A lysine on one helix of the target, ringed by acidic side chains from the starting antibody, was the most distinctive residue of this site. The target was the CRISPR-associated endoribonuclease Cas2 from Brachyspira, and the binder was an antibody Fv. No affinity was measured, and every structure and outcome described here is a computed prediction.

Target sequence: MPFRLEDKYLILLIFFDLPTKTKYEKRIATKFRNHLLKDGFFMIQFSVYARISKNYALLEKHINRINKYLPNNGSVKTLIINKEQYNSMKELINTEEYNFEKCYRNSNQILYL

Starting design: VH: EVQLQESGAELMKPGASVKISCKATGYTGIFAMYEWIKQRPGHSLEWIGEIDLYDGETYYNEKVKGKVTFTADASSNTAYMQLSSLTSEDSAVYYCARRDDIDEYWGQGTTLTVSS VL: DIELTQSPATLSVTPGDSVSLSCRASQSVDNNLHWYQQKSHESPRLLIKYANTLESGIPSRFSGSGSGTDFTLSINSVETEDFGVYFCQQTKSETDTFGGGTKLDIK

Computed backbone of the complex, before any changes:
Amino acid sequence: MPFRLEDKYLILLIFFDLPTKTKYEKRIATKFRNHLLKDGFFMIQFSVYARISKNYALLEKHINRINKYLPNNGSVKTLIINKEQYNSMKELINTEEYNFEKCYRNSNQILYL
Amino acid sequence: EVQLQESGAELMKPGASVKISCKATGYTGIFAMYEWIKQRPGHSLEWIGEIDLYDGETYYNEKVKGKVTFTADASSNTAYMQLSSLTSEDSAVYYCARRDDIDEYWGQGTTLTVSS
Amino acid sequence: DIELTQSPATLSVTPGDSVSLSCRASQSVDNNLHWYQQKSHESPRLLIKYANTLESGIPSRFSGSGSGTDFTLSINSVETEDFGVYFCQQTKSETDTFGGGTKLDIK
């Protein structure tokens, strides 16, 4: 069932709101984003990142890795969705300057969900 | 409770090098800056610089470039400061401090005496 | 480097007096100014962070005020345990700097 195997793809969404008033807070926020990128997340919009995974077991490993580099202050939330839910996302406004997903699809990784 | 333990007092000859350690216990966060501060007798505090335990990134006071090197061992929660080409101007108490984004902790100080 | 000038250099008081210590920066540090107390043979202790935020465990008789270039540490009703040296620190720039200190002595 090759078609059903492709339907197993999941997306781990990360939402965060980190303080950035002090120079140390800005450094921590930048380092957190860099760790997400190194762990294979891509930016959907500012403070919202996504990671594609084949199954729940891999998602749990990514969540456990995120827990190891969480900031001490702020908010970090996760949500697991399937391909259909991700593709149902509506862009009510998206000017050229804020089209981060287009950059990902064209230059880094192609999403076939 | 977080505690910082620095290495003991050092008596050194001019031109030598020394490595001062700062070990943290009781700390559970991974985002922390280890800072180093110098205080000569009768003088104010002088910021030497800092190292991020998490990624090893260092920030040095411009005045100490070439004199000071920071390293850290994340597995032992220990930061190190190496001072090279020692002179009498390096005689001071050296404090380490560990800062997360909420709290700040200080070591007891390491006295360095450079005497010819 | 941003220079911090503390005044007075020494302040002699009797327990129960109220005092104000000044710190002036050579350029604006916004609210990135912190106050420390250092007693003889001890490490500095953080009292006030970000101009006016009292550090946990510090008595409420300590308070901070100011912004930009002019900052004040106030101690209402000095106690015997408050004698020592007080330093201000700025963290606005990449290079932190400390003031020269104000020594609070018993009269």

Numbering runs sequentially along each chain, without an antibody numbering scheme. Binder residues are marked heavy-chain or light-chain, and unmarked residues belong to the target.

The lysine, Lys31, formed salt bridges with heavy-chain Asp52, Asp55 and Glu57 in CDR-H2. Its helix also presented Lys23, Tyr24, Arg27, Ile28 and His35, and beside it lay a loop running from Tyr69 to Asn73.

The first step, heavy-chain M33Y+D101E, was computed to be favorable. In CDR-H1, the methionine had touched only Tyr24, whereas the tyrosine also lay against Arg27 and hydrogen-bonded to Lys31. In CDR-H3, the aspartate had made no lasting contact, but the longer glutamate reached Glu25, Ile28, Asn72 and Asn73, hydrogen-bonding to the side chain and backbone of Asn72. Either mutation could have supplied the gain, and both were carried forward.

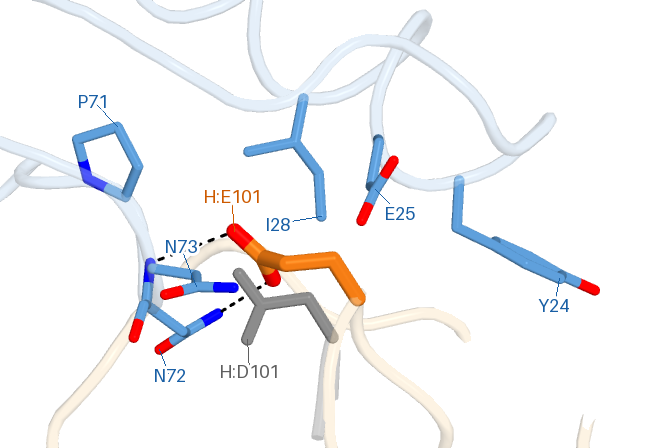
Heavy-chain D101E, with the old side chain in gray and the new one in orange, among target residues in blue that include Glu25, Ile28, Asn72 and Asn73. Only one of the repeated predictions is pictured each time, with dashes for its possible hydrogen bonds; some don't hold up in repeat predictions, and the text doesn't count them.

Heavy-chain F31G+D52E was predicted to bind far more weakly and was dropped. The CDR-H1 phenylalanine had nestled between Ile28, Lys31, Phe32 and His35 on the helix and Tyr69, Leu70 and Pro71 on the loop, while glycine merely grazed Ile28. Since the glutamate preserved the salt bridge to Lys31, the emptied pocket was the likelier cause.

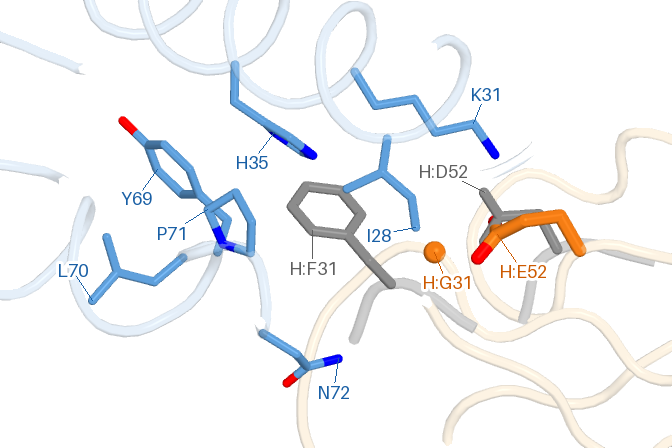
Heavy-chain F31G+D52E with target Ile28, Lys31, His35 and Tyr69 through Asn72.

Next came heavy-chain Y33D+Y59F, computed to be strongly unfavorable. The aspartate gained a salt bridge to Arg27 but gave up the ring's packing and its bond to Lys31, and heavy-chain Glu50 lost hold of Tyr24. The new CDR-H2 phenylalanine still rested on Arg27. An added charge pair apparently could not replace the aromatic contact at heavy-chain position 33, and neither mutation was kept.

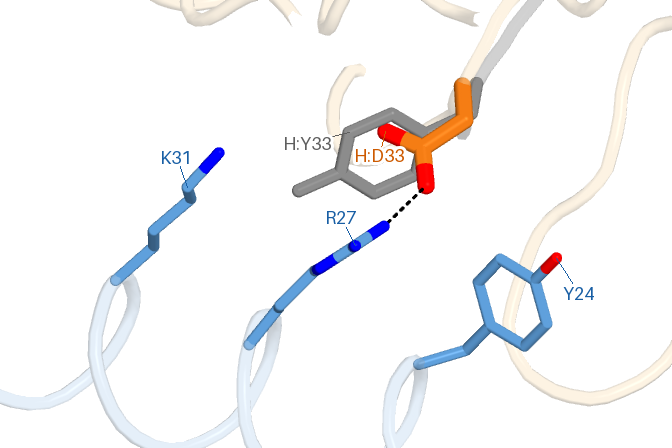
Heavy-chain Y33D beside target Tyr24, Arg27 and Lys31.

With heavy-chain F31H+I102Y, predicted binding was much weaker than for the best design so far. Of the pocket's packing contacts, the smaller, more polar histidine retained only Ile28. In CDR-H3, isoleucine had leaned on Asn72 and Asn73, while tyrosine engaged only Asn73, with a hydrogen bond, and heavy-chain Glu101 lost part of its grip on Asn72. Both mutations may have hurt, and both were discarded.

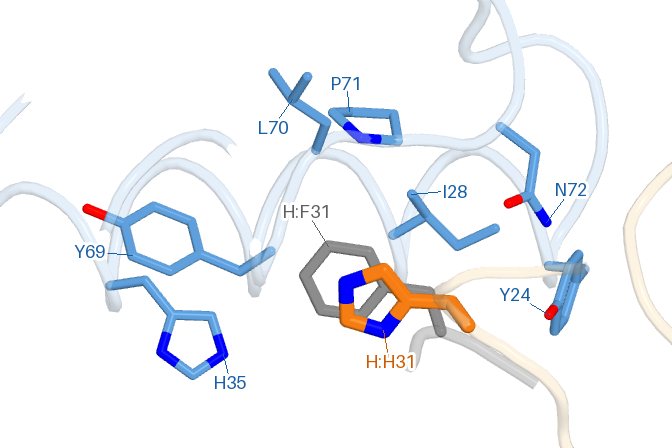
Heavy-chain F31H with target Ile28, His35, Tyr69 and Pro71.

Heavy-chain Y33H+D55P was computed to be highly unfavorable and was set aside. It removed the tyrosine spanning Tyr24, Arg27 and Lys31, along with an aspartate paired with Lys31. The variant could not be placed reliably on the target, so there were no new contacts to explain the result.

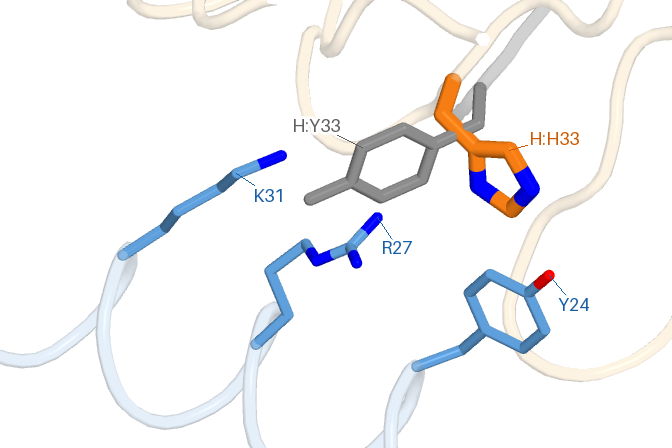
Heavy-chain Y33H shown with target Tyr24, Arg27 and Lys31.

Heavy-chain F31Y + light-chain E94D gave a design predicted to bind more tightly. The tyrosine filled the same pocket as phenylalanine and added a hydrogen bond to the backbone of Tyr69. In CDR-L3, the glutamate had only brushed Lys23 and Arg27, whereas the shorter aspartate formed a salt bridge with Arg27. Each plausibly added a well-placed polar contact without sacrificing packing, and both joined the best design so far.

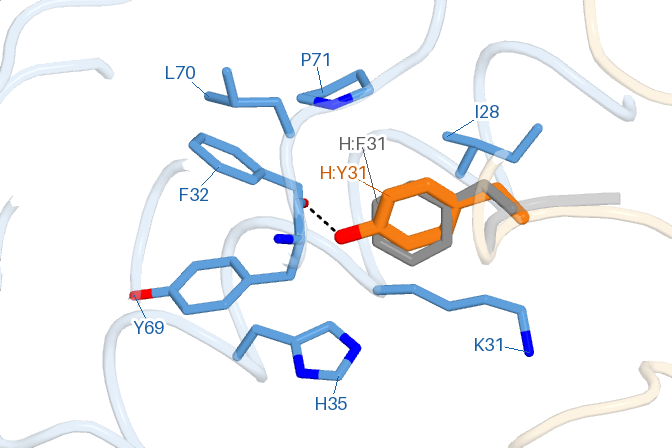
Heavy-chain F31Y among target Ile28, Lys31, Phe32, His35, Tyr69, Leu70 and Pro71.

The step to heavy-chain Y33D+D100T was computed to be very unfavorable and was not retained. Aspartate again traded broad packing for a salt bridge to Arg27, and heavy-chain Glu50 again let go of Tyr24. In CDR-H3, threonine only skimmed Asn72, to which the old aspartate had hydrogen-bonded. The recurring losses around Tyr24 cast suspicion mainly on heavy-chain Y33D.

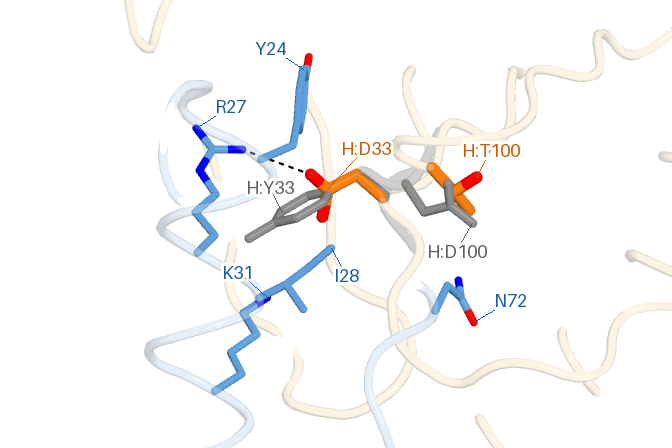
Heavy-chain Y33D+D100T with target Tyr24, Arg27, Ile28, Lys31 and Asn72.

Heavy-chain D52W+I102L was predicted to bind more weakly, so it too was left behind. Tryptophan spread over Tyr24, Arg27, Ile28 and Lys31, but the aspartate's salt bridge to Lys31 disappeared, and heavy-chain Tyr31, Tyr33 and Arg99 each lost some packing. Leucine made only faint contact with Asn72, where isoleucine had met both asparagines. The bulky ring may have gained its contacts at its neighbors' expense.

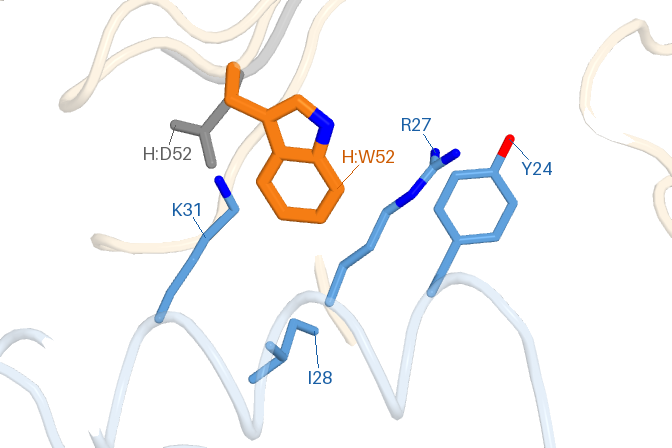
Heavy-chain D52W beside target Tyr24, Arg27, Ile28 and Lys31.

In CDR-H2, heavy-chain E50F+Y59H was computed to be unfavorable and was not adopted. The glutamate had hydrogen-bonded to Tyr24 and paired with the charge of Arg27, while phenylalanine simply lay against Arg27. Histidine lost the tyrosine's packing and hydrogen bond with that arginine. New bonds elsewhere, including one from heavy-chain Glu35 to Tyr24, seemingly did not compensate.

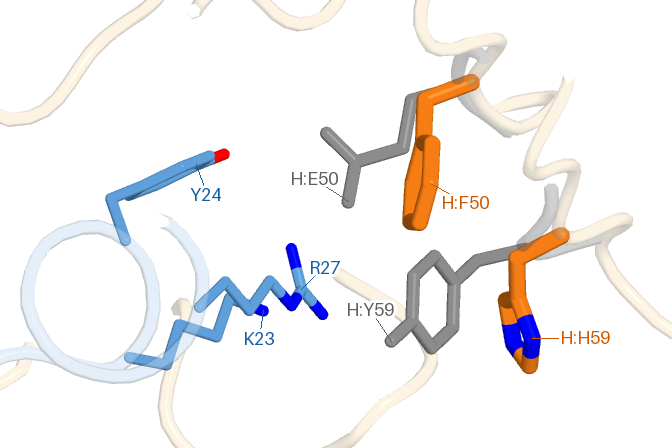
Heavy-chain E50F+Y59H with target Lys23, Tyr24 and Arg27.

Heavy-chain Y33M + light-chain N32D was predicted to bind much more weakly. The restored methionine reached Tyr24 but neither Arg27 nor Lys31, and heavy-chain Glu50 lost its hydrogen bond to Tyr24. In CDR-L1, asparagine and aspartate alike hardly met Thr22, which suggested that removing the tyrosine did most of the damage. The best design so far stood.

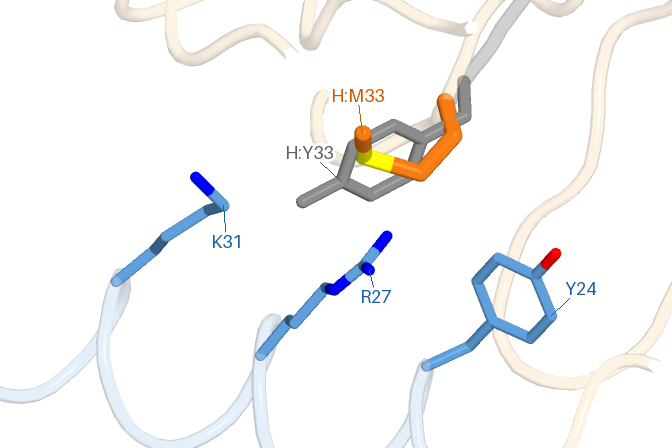
Heavy-chain Y33M next to target Tyr24, Arg27 and Lys31.

For heavy-chain E57Y+Y59W, the computed effect was sharply unfavorable, and the pair was rejected. Larger aromatics replaced a glutamate paired with Lys31 and a tyrosine that held Arg27. Lost charge or crowding could have been responsible, but no trustworthy bound arrangement emerged to show it.

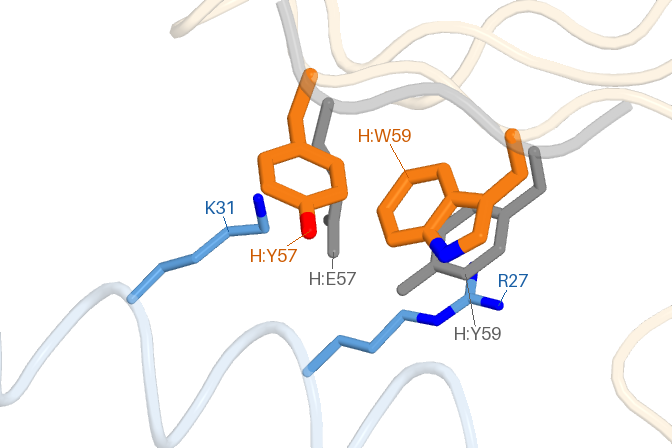
Heavy-chain E57Y+Y59W, laid onto the earlier design's pose, with target Arg27 and Lys31.

Heavy-chain Y31F+D100Y+I102Q was predicted to bind far more weakly and went no further. Phenylalanine lost the hydroxyl's bond to the Tyr69 backbone, as well as contact with Phe32 and Leu70. Glutamine did not maintain the isoleucine's contacts with Asn72 and Asn73. The new tyrosine engaged Asn72 more extensively than the aspartate had, but apparently not enough to offset those losses.

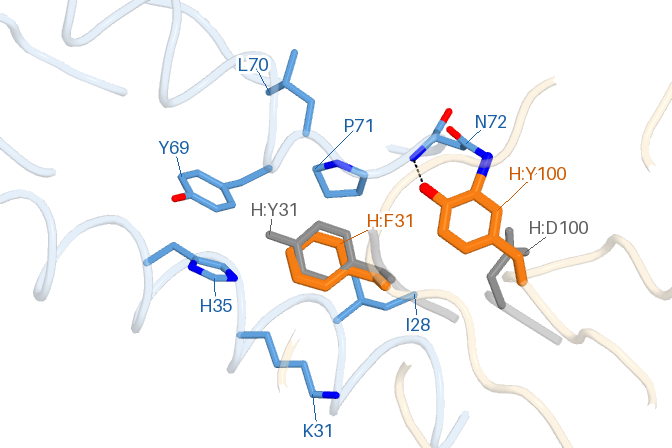
Heavy-chain Y31F+D100Y with target Ile28, His35, Tyr69, Leu70 and Asn72.

The combination heavy-chain Y33N+Y59L+E101M was computed to be markedly unfavorable and was dropped. It stripped aromatic rings from around Arg27 and removed the carboxylate that had bonded to Asn72 and Asn73. The modelled complex was too uncertain to divide the blame among the mutations.

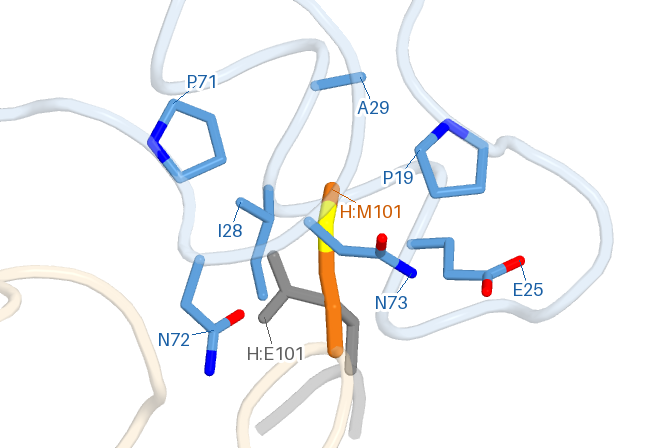
Heavy-chain E101M with target Glu25, Ile28, Pro71, Asn72 and Asn73.

Heavy-chain I102V + light-chain Y50N left predicted binding essentially unchanged. Valine, branched like isoleucine, kept contact with Asn72 and Asn73. In CDR-L2, asparagine scarcely reached Thr22, on which the tyrosine had rested. That peripheral contact probably mattered little, unless the mutations offset each other. Neither was carried forward.

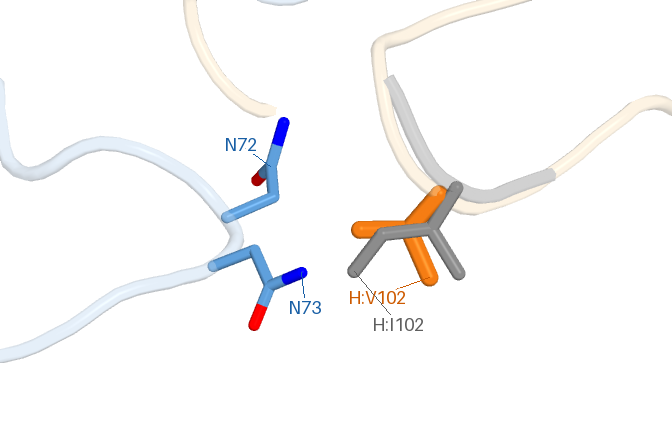
Heavy-chain I102V beside target Asn72 and Asn73.

Heavy-chain Y54V+D100T + light-chain N32E was predicted to bind more tightly, and all three mutations were kept. The CDR-H2 valine lightly touched His35, replacing a tyrosine that by then had no stable contact. Threonine exchanged the aspartate's hydrogen bond to Asn72 for packing. The light-chain glutamate settled on Thr22, which asparagine had only grazed, and hydrogen-bonded to the Lys23 backbone. Heavy-chain Tyr31 also gained a bond to His35. The glutamate's longer reach was a plausible contributor, although it was never tested alone.

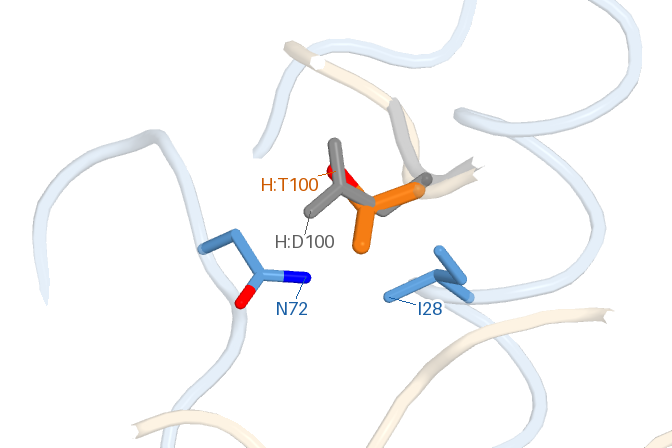
Heavy-chain D100T with target Ile28 and Asn72.

Heavy-chain Y33Q+E101W + light-chain T91Q was computed to be strongly unfavorable and was discarded. The heavy-chain glutamine held Tyr24 but lost Arg27 and Lys31. Tryptophan reached Pro19 and Pro71 yet forfeited the glutamate's hydrogen bonds to Asn72 and Asn73. In CDR-L3, glutamine preserved the threonine's contacts and added a bond to Tyr24, presumably too little to balance the heavy-chain losses.

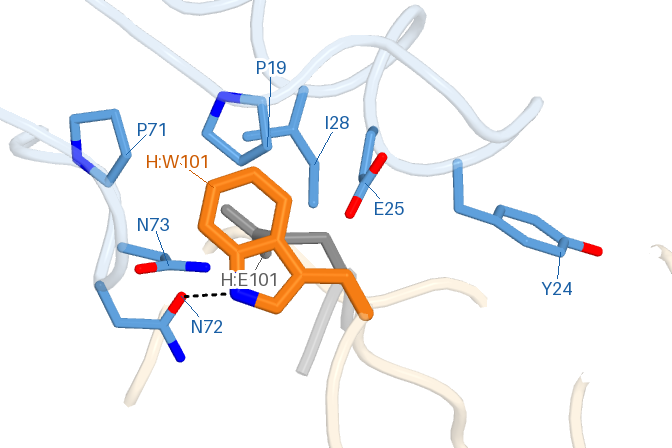
Heavy-chain E101W among target Pro19, Ile28, Pro71, Asn72 and Asn73.

The best design overall carried heavy-chain F31Y+M33Y+Y54V+D100T+D101E and light-chain N32E+E94D. It was predicted to bind far more tightly than the start, with a confidently modelled interface.

Final design: VH: EVQLQESGAELMKPGASVKISCKATGYTGIYAYYEWIKQRPGHSLEWIGEIDLVDGETYYNEKVKGKVTFTADASSNTAYMQLSSLTSEDSAVYYCARRTEIDEYWGQGTTLTVSS VL: DIELTQSPATLSVTPGDSVSLSCRASQSVDNELHWYQQKSHESPRLLIKYANTLESGIPSRFSGSGSGTDFTLSINSVETEDFGVYFCQQTKSDTDTFGGGTKLDIK

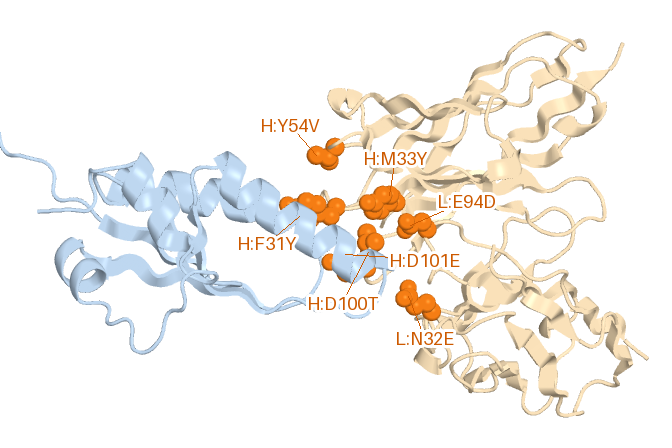
The whole final complex, with the target in pale blue, the binder in pale orange and the side chains that differ from the start as orange spheres.

The predictions favored an interface built on two CDR-H1 tyrosines, although mutations always came in groups and individual roles remain inferred. Heavy-chain position 31 was best served by a large ring filling the pocket between helix and loop, with a hydroxyl for the Tyr69 backbone. At heavy-chain position 33, tyrosine spanned Tyr24, Arg27 and Lys31, and every step that replaced it was computed to be strongly unfavorable. Against Asn72 and Asn73, the models preferred glutamate at heavy-chain position 101, followed by isoleucine or valine.

Around this core, the predictions favored acids facing the basic helix: heavy-chain Asp52, Asp55 and Glu57 for Lys31, heavy-chain Glu50 and light-chain Asp94 for Arg27, and light-chain Glu32 and Asp96 near Lys23. Heavy-chain Tyr59 also appeared worth keeping against Arg27. They disfavored steps that shrank the CDR-H1 rings, even in exchange for a salt bridge, or replaced well-paired acids with bulky or nonpolar side chains.